# Mutating a minibinder against a YdhG-like protein

The target is a YdhG-like domain-containing protein from Actinomycetota.

Target sequence: MVESTSTRISTDTRGQAALTAGMPSEVEATFNDWDEPMRGELLLLRDLILATAAETDGVGAITETLKWGEPAYLTSETRSGSTIRLAPTNAKSTHDYAMFFICSTNLVSDFRAQFGDTFTYEGDRAVLFTVGDTLPINELRECVRMALTYHQRSAGGR

Starting binder sequence: SEEDERLLRLLIRVYKYYGADRVEEVIRIYFNMGLDGDRLEAVLMRFMRHLSPRDRMRVKDALDSLEEAEARRRR

All structures and binding outcomes here are computer predictions, not measurements.

## E67F and R75K

In the starting binder, our current lead, Glu67 forms a salt bridge with target Lys67, while Arg75 lies against target Arg79 and hydrogen-bonds to the Thr78 backbone. Mutating them to phenylalanine and lysine is predicted to impair binding.

Phe67 finds no steady partner, and Lys75 only grazes Arg79. Binder Asp38 now pairs with Lys67, apparently without making up for the losses.

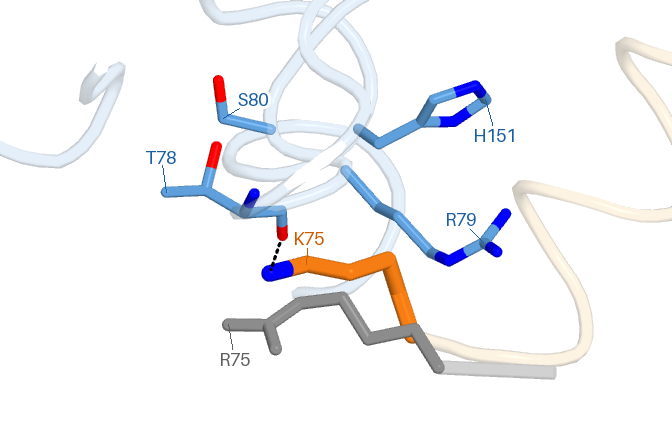
R75K near target Thr78, Arg79 and His151, with the old binder overlaid on the new pose, the old side chain gray, the new one orange and target residues blue. In every panel, a dashed line is a polar contact in that particular model; the description keeps to bonds found in a majority of the models.

## S65N and R74Q

Binder Ser65 hydrogen-bonds to target Ser104, and binder Arg74 has no steady contact. This pair of mutations is predicted to improve binding, and the design becomes the current lead.

Asn65 rests against Ser104, bonding to both its side chain and backbone. Gln74 leans on and hydrogen-bonds to target Arg79, while binder Arg75 shifts from Arg79 to target His151. Either amide may help: asparagine offers more bonding groups than serine, and glutamine removes a positive charge near Arg79.

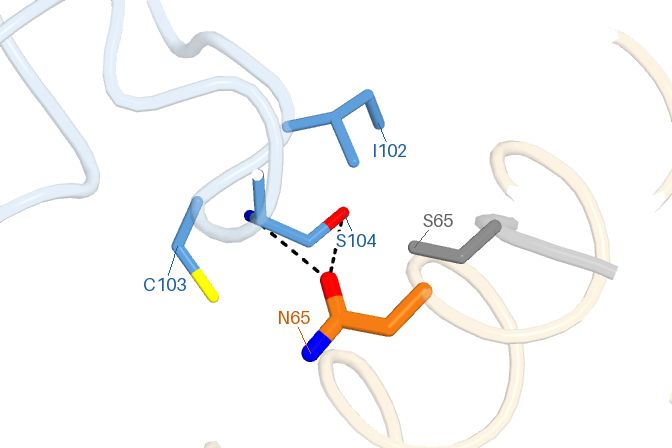
S65N beside target Ile102, Cys103 and Ser104.

## K60G and R75M

Binder Lys60 lies against target Trp68, close to the like charge of Arg85. Binder Arg75 touches target His151 and hydrogen-bonds to its backbone. The model predicts that these mutations sharply impair binding.

Gly60 reaches Trp68 only through a backbone hydrogen bond, and Met75 touches His151 without bonding to it. Glycine may both uncover the tryptophan and loosen the binder's helix.

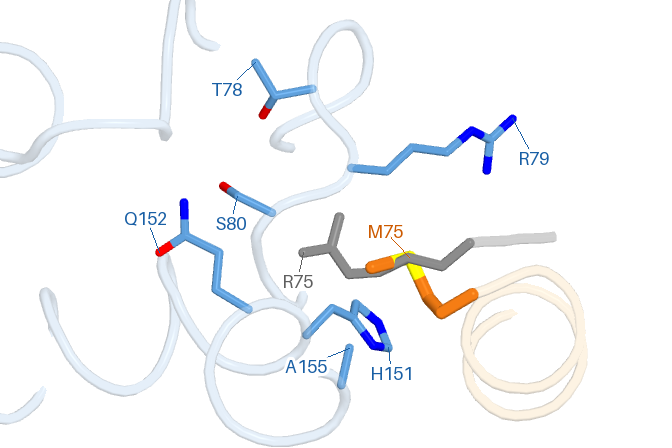
R75M among target Thr78, Arg79, His151 and Gln152.

## Y18E and E24A

Tyr18 and Glu24, in the binder's first and second helices, have no steady target contacts. Replacing them is predicted to impair binding severely.

The model no longer places the binder reliably. Contacts do not explain this, though the binder's own fold may be disturbed.

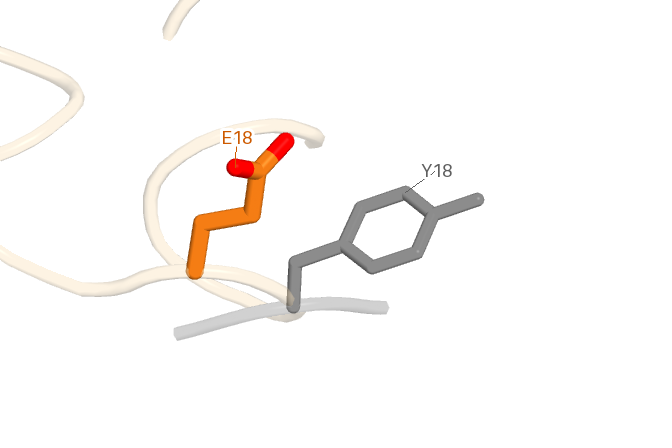
Y18E overlaid on the earlier design's pose, with no target residue close enough to draw.

## E67K and E68Q

Binder Glu67 pairs with target Lys67. Binder Glu68 hydrogen-bonds to target Ser82 and His151 and touches Ile102 and Thr105. Together, the mutations are expected to impair binding greatly.

Gln68 keeps those contacts, but the binder's new lysine faces the target's Lys67, which also loses its salt bridge to binder Glu41. Repulsion is a likely cause, despite new bridges from binder Asp38 and Lys60. Losing the charge at 68 may matter too.

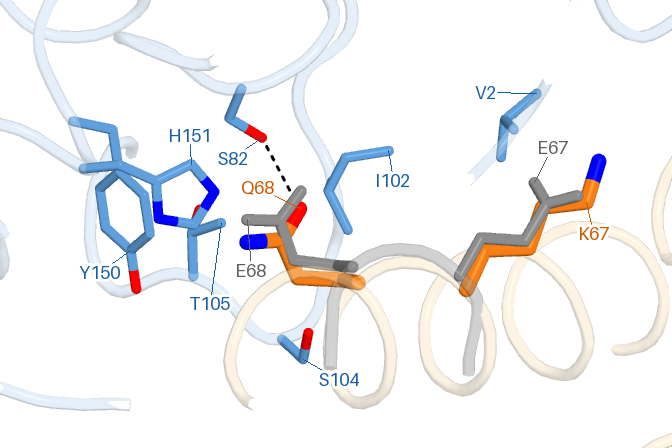
E68Q and E67K, with target Ser82, Ile102, Thr105 and His151.

## E41D and Q74D

Binder Glu41 lies against target Lys67 and Trp68, forming a salt bridge with the former and a hydrogen bond to the latter's backbone. Binder Gln74 bonds to target Arg79. Aspartate at both positions is predicted to impair binding substantially.

Asp41 keeps only the salt bridge, and Asp74 bonds to Arg79 through its own backbone. Aspartate seems too short to do everything Glu41 does.

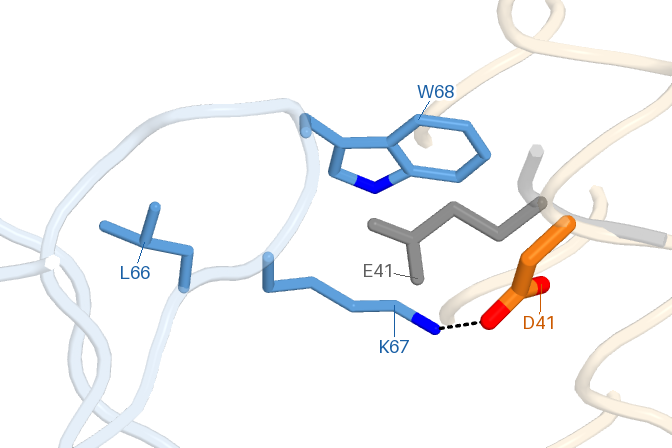
E41D beside target Leu66, Lys67 and Trp68.

## A71L and R75E

Binder Ala71 just brushes target His151, whose backbone accepts a hydrogen bond from binder Arg75. These mutations leave predicted binding about unchanged, so the current lead stays.

Leu71 settles against target Arg79 and His151, while Glu75 has no steady partner. A gain from bulk at 71 may offset a loss at 75.

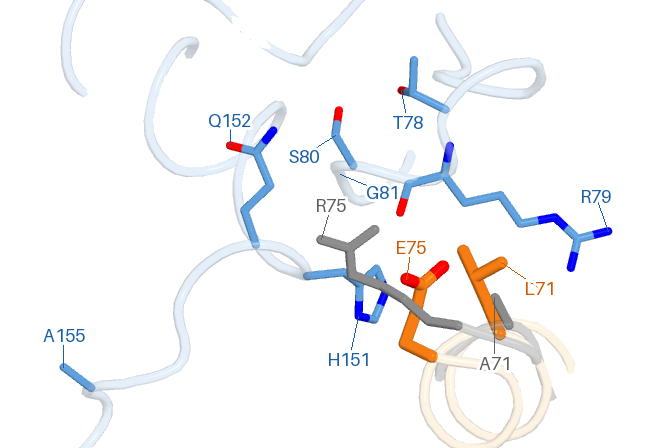
R75E and A71L near target Arg79, His151 and Gln152.

## E41K, E67L and R75V

Binder Glu41 and Glu67 both pair with target Lys67, and binder Arg75 holds target His151. The triple mutation is predicted to impair binding severely.

No dependable binding arrangement emerges. Removing both acidic partners of Lys67, and making one of them positive, plausibly explains much of this.

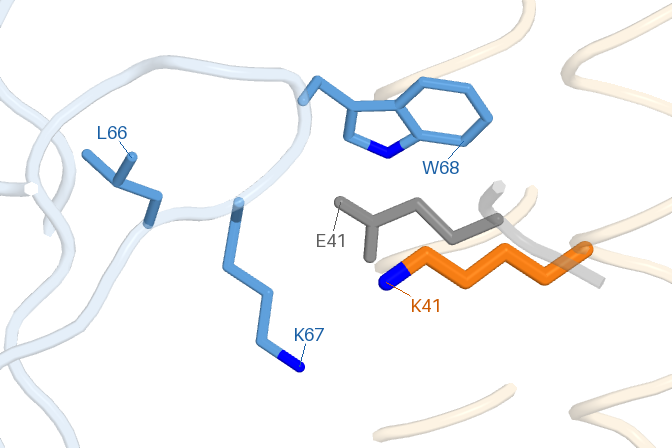
E41K with target Leu66, Lys67 and Trp68.

## L44Y and M57I

Binder Leu44 rests on target Trp68, and binder Met57 on target Arg125. In the model, these mutations drastically impair binding.

The binder's placement becomes uncertain, leaving no contacts to interpret. Tyrosine may crowd the space around Trp68, but this design cannot separate the two mutations.

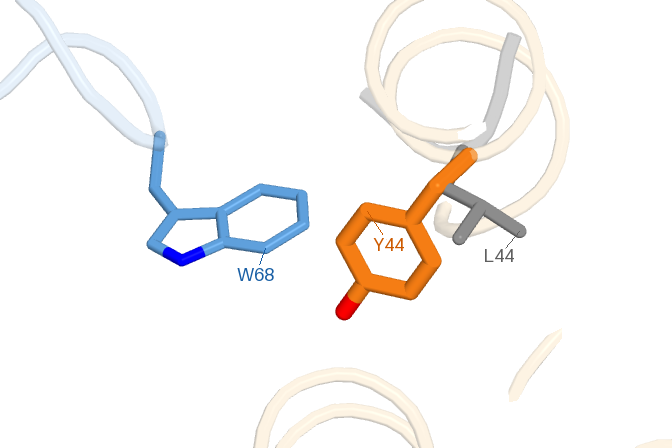
L44Y next to target Trp68.

## E41D and E68V

Binder Glu41 grips target Lys67 and Trp68, while binder Glu68 bonds to target Ser82 and His151. Changing both is predicted to impair binding heavily.

The model cannot settle on a complex. Valine's side chain forms no hydrogen bonds and aspartate has less reach, so two separate anchors probably weaken at once.

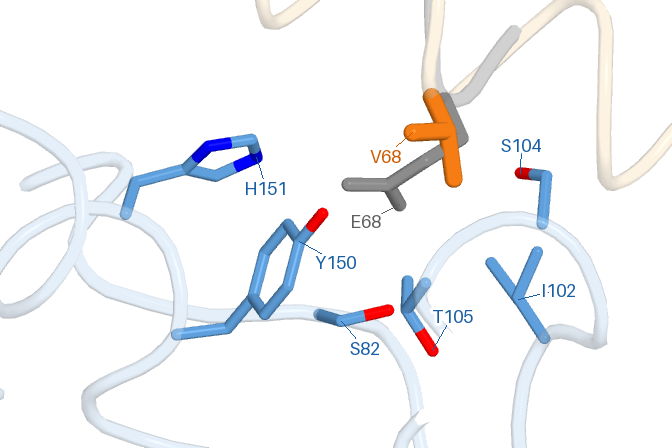
E68V among target Ser82, Ile102, Thr105 and His151.

## P53E and M57I

Binder Pro53 has no steady target contact, and binder Met57 rests on target Arg125. These mutations are predicted to improve binding, and both carry forward into the current lead.

Glu53 lightly touches target Asn90, and Ile57 keeps the Arg125 contact. Such small changes do not clearly explain the gain. Isoleucine is evidently tolerated here, which points to L44Y as the likelier problem in the earlier pairing.

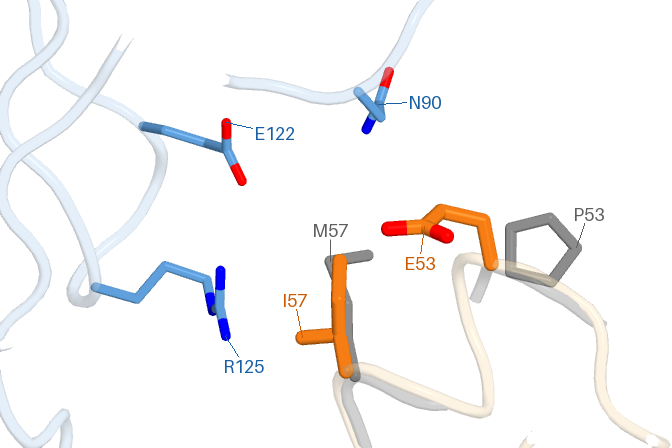
M57I and P53E near target Asn90, Glu122 and Arg125.

## D64W, N65S and R72K

Binder Asp64 hydrogen-bonds to target Trp68 and touches Ile102. Binder Asn65 bonds to target Ser104, and binder Arg72 lies against target His151. Mutating all three is expected to impair binding severely.

No reliable placement remains. Ser65 was present in the starting complex and R72K is conservative, so the main suspect is a bulky tryptophan in Asp64's small, polar site.

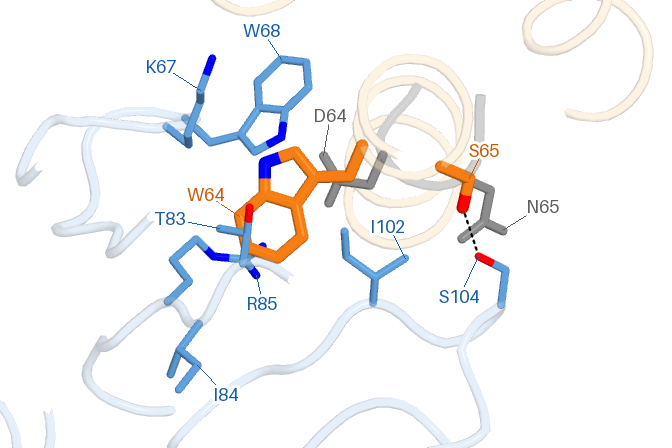
D64W and N65S, with target Trp68, Arg85, Ile102 and Ser104.

## E41N and Q74R

Binder Glu41 engages target Lys67 and Trp68, and binder Gln74 hydrogen-bonds to target Arg79. Here the mutations are predicted to impair binding markedly.

Asn41 still touches Trp68 but loses the salt bridge and backbone bond. Arg74 brings a positive charge against Arg79. Both changes probably worsen the charge match.

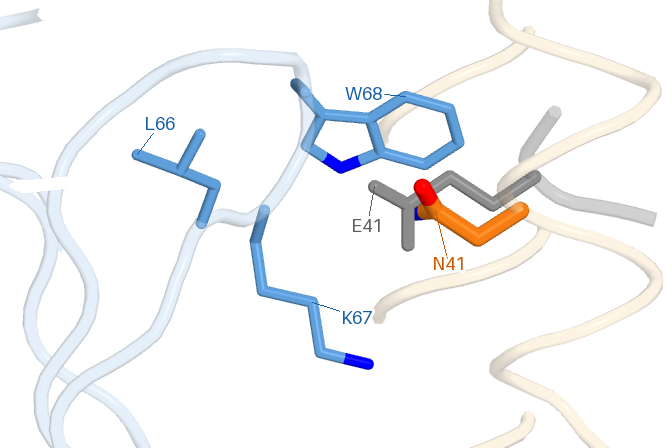
E41N beside target Lys67 and Trp68.

## L44W, K60R and Q74D

Binder Leu44 and Lys60 both contact target Trp68, while binder Gln74 bonds to target Arg79. This combination is predicted to impair binding greatly.

Trp44 and Arg60 still touch Trp68, and Arg60 remains near target Arg85. New salt bridges join Arg60 to target Glu70 and Asp74 to Arg79. These contacts do not explain the loss, although a large ring at 44 may fit poorly, as suspected for tyrosine.

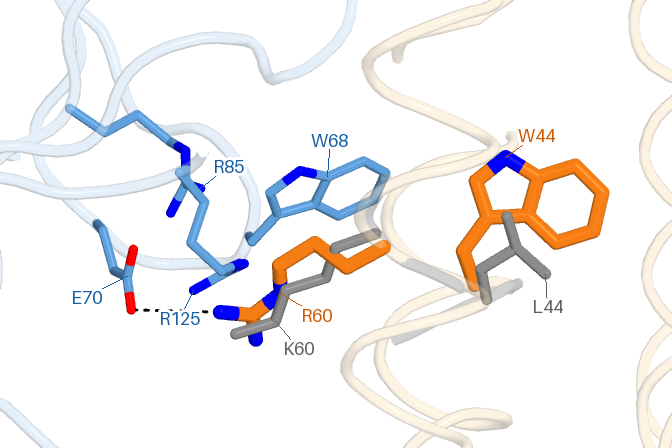
K60R and L44W around target Trp68, Glu70 and Arg85.

## E68D, A71F and R72A

Binder Glu68 bonds to target Ser82 and His151, binder Ala71 skims His151, and binder Arg72 lies against it. The three mutations are predicted to improve binding, making this design the current lead.

Asp68 keeps the charge and hydrogen bonds and nestles against Ile102 and His151. Phe71 spreads across target Thr75, Ser76 and Arg79, while Ala72 still touches His151. The ring plausibly fills space that alanine left empty, though no mutation can take sole credit.

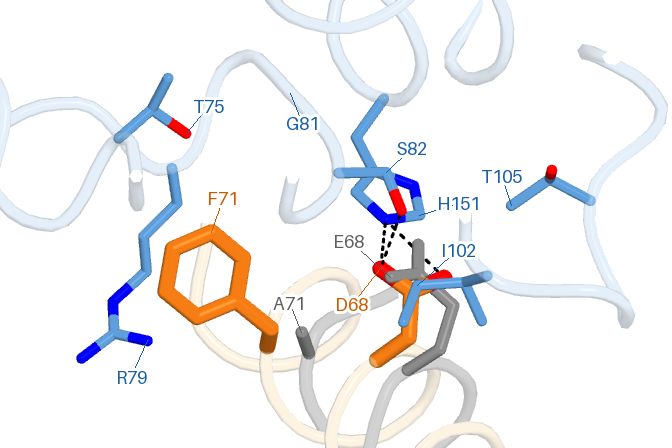
E68D and A71F among target Thr75, Arg79, Ser82 and His151.

## E41D, L44I and E53A

Binder Glu41 and Leu44 contact target Trp68, with Glu41 also bridging to Lys67. Binder Glu53 now hydrogen-bonds to target Asn90. The model expects these mutations to impair binding.

Asp41 keeps Lys67 but again loses Trp68, and Ala53 lets go of Asn90. Ile44 still touches Trp68. The lost hydrogen bonds probably outweigh a new bridge between binder Asp64 and Lys67.

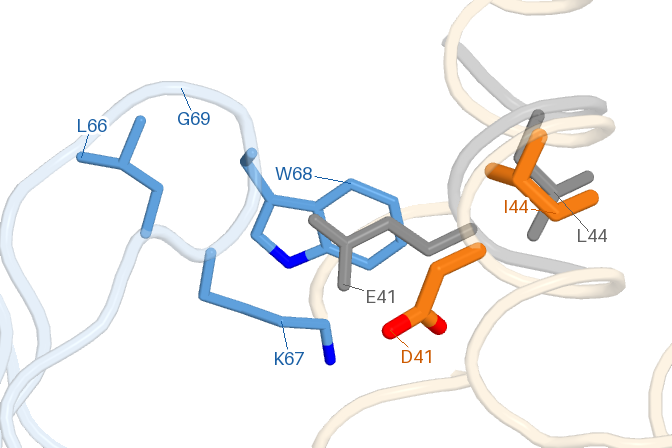
E41D and L44I near target Lys67, Trp68 and Gly69.

## M48Y and R75M

Binder Met48 rests on target Trp68. Binder Arg75 now bonds to the backbones of target Thr78 and Arg79 and touches Arg79, His151 and Gln152. The mutations are predicted to impair binding.

Tyr48 makes no steady contact, and Met75 keeps the packing without the hydrogen bonds. Either loss could be responsible.

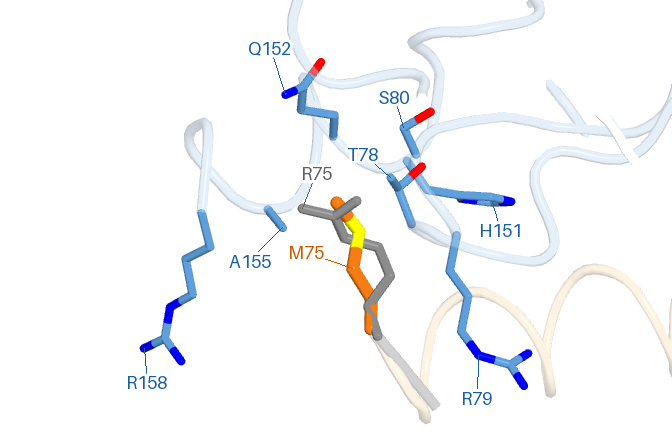
R75M with target Thr78, Arg79, His151 and Gln152.

## E41L and Q74P

Binder Glu41 holds target Lys67 and Trp68, and binder Gln74 holds target Arg79. Leucine and proline at these positions are predicted to impair binding.

Leu41 touches both partners but forms no polar bonds, and Pro74 loses its contact. Binder Met48 also leaves Trp68, and binder Arg75 releases target Thr78. New contacts from binder residues 68, 70 and 71 apparently do not compensate, and proline may distort the helix end.

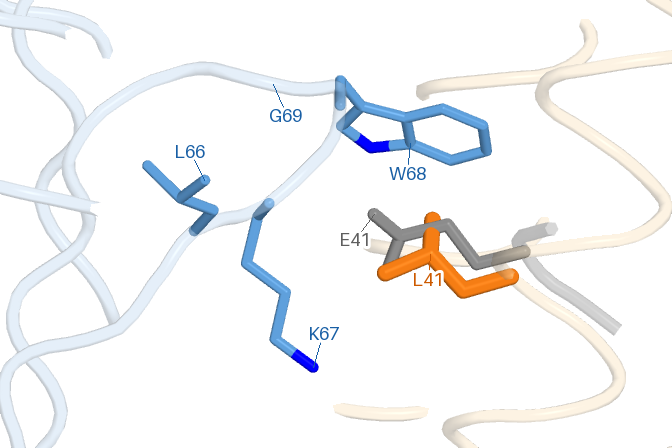
E41L beside target Lys67, Trp68 and Gly69.

## What this target wants from a binder

The best design carries P53E, M57I, S65N, E68D, A71F, R72A and R74Q. Its modelled interface is confident, and its predicted binding is greatly improved over the start.

Final binder sequence: SEEDERLLRLLIRVYKYYGADRVEEVIRIYFNMGLDGDRLEAVLMRFMRHLSERDRIRVKDALDNLEDAEFARQR

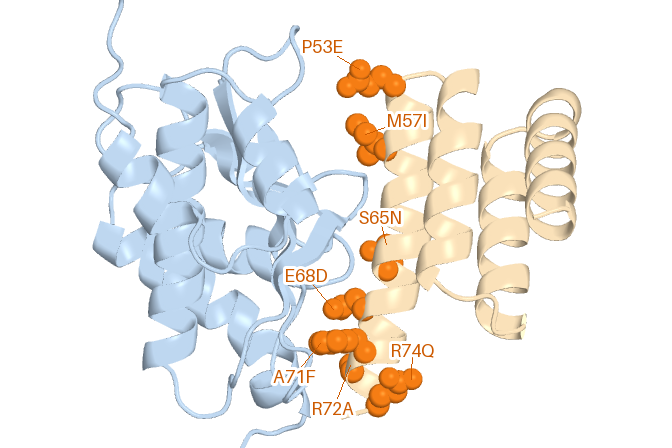
The final complex, with the target pale blue, the binder pale orange and side chains that differ from the start as orange spheres.

Because mutations came in groups, individual preferences are inferences. The predictions favor surrounding target Trp68 with the aliphatic side chains of binder Leu44, Met45, Met48, Lys60 and Leu63, plus a hydrogen bond from Asp64. Target Lys67 is best met by binder Glu41 and Glu67, with Glu41 long enough to reach the Trp68 backbone too.

Along the binder's fourth helix, the predictions favor Glu53 at target Asn90, Ile57 and Asp61 at Arg125, Asn65 at Ser104, and an acid at 68 for Ser82 and His151. Near target Arg79, they favor a bulky hydrophobic residue at binder position 71 and a neutral amide at 74. Alanine suffices at 72. Arg75 offers backbone hydrogen bonds, though losing it was tolerated alongside Leu71.

The predictions disfavor aromatic rings at binder positions 44, 48 and 64, positive charges facing target Lys67 or Arg79, and glycine at 60 or proline at 74. Even residues away from the interface, such as binder Tyr18 and Glu24, call for caution.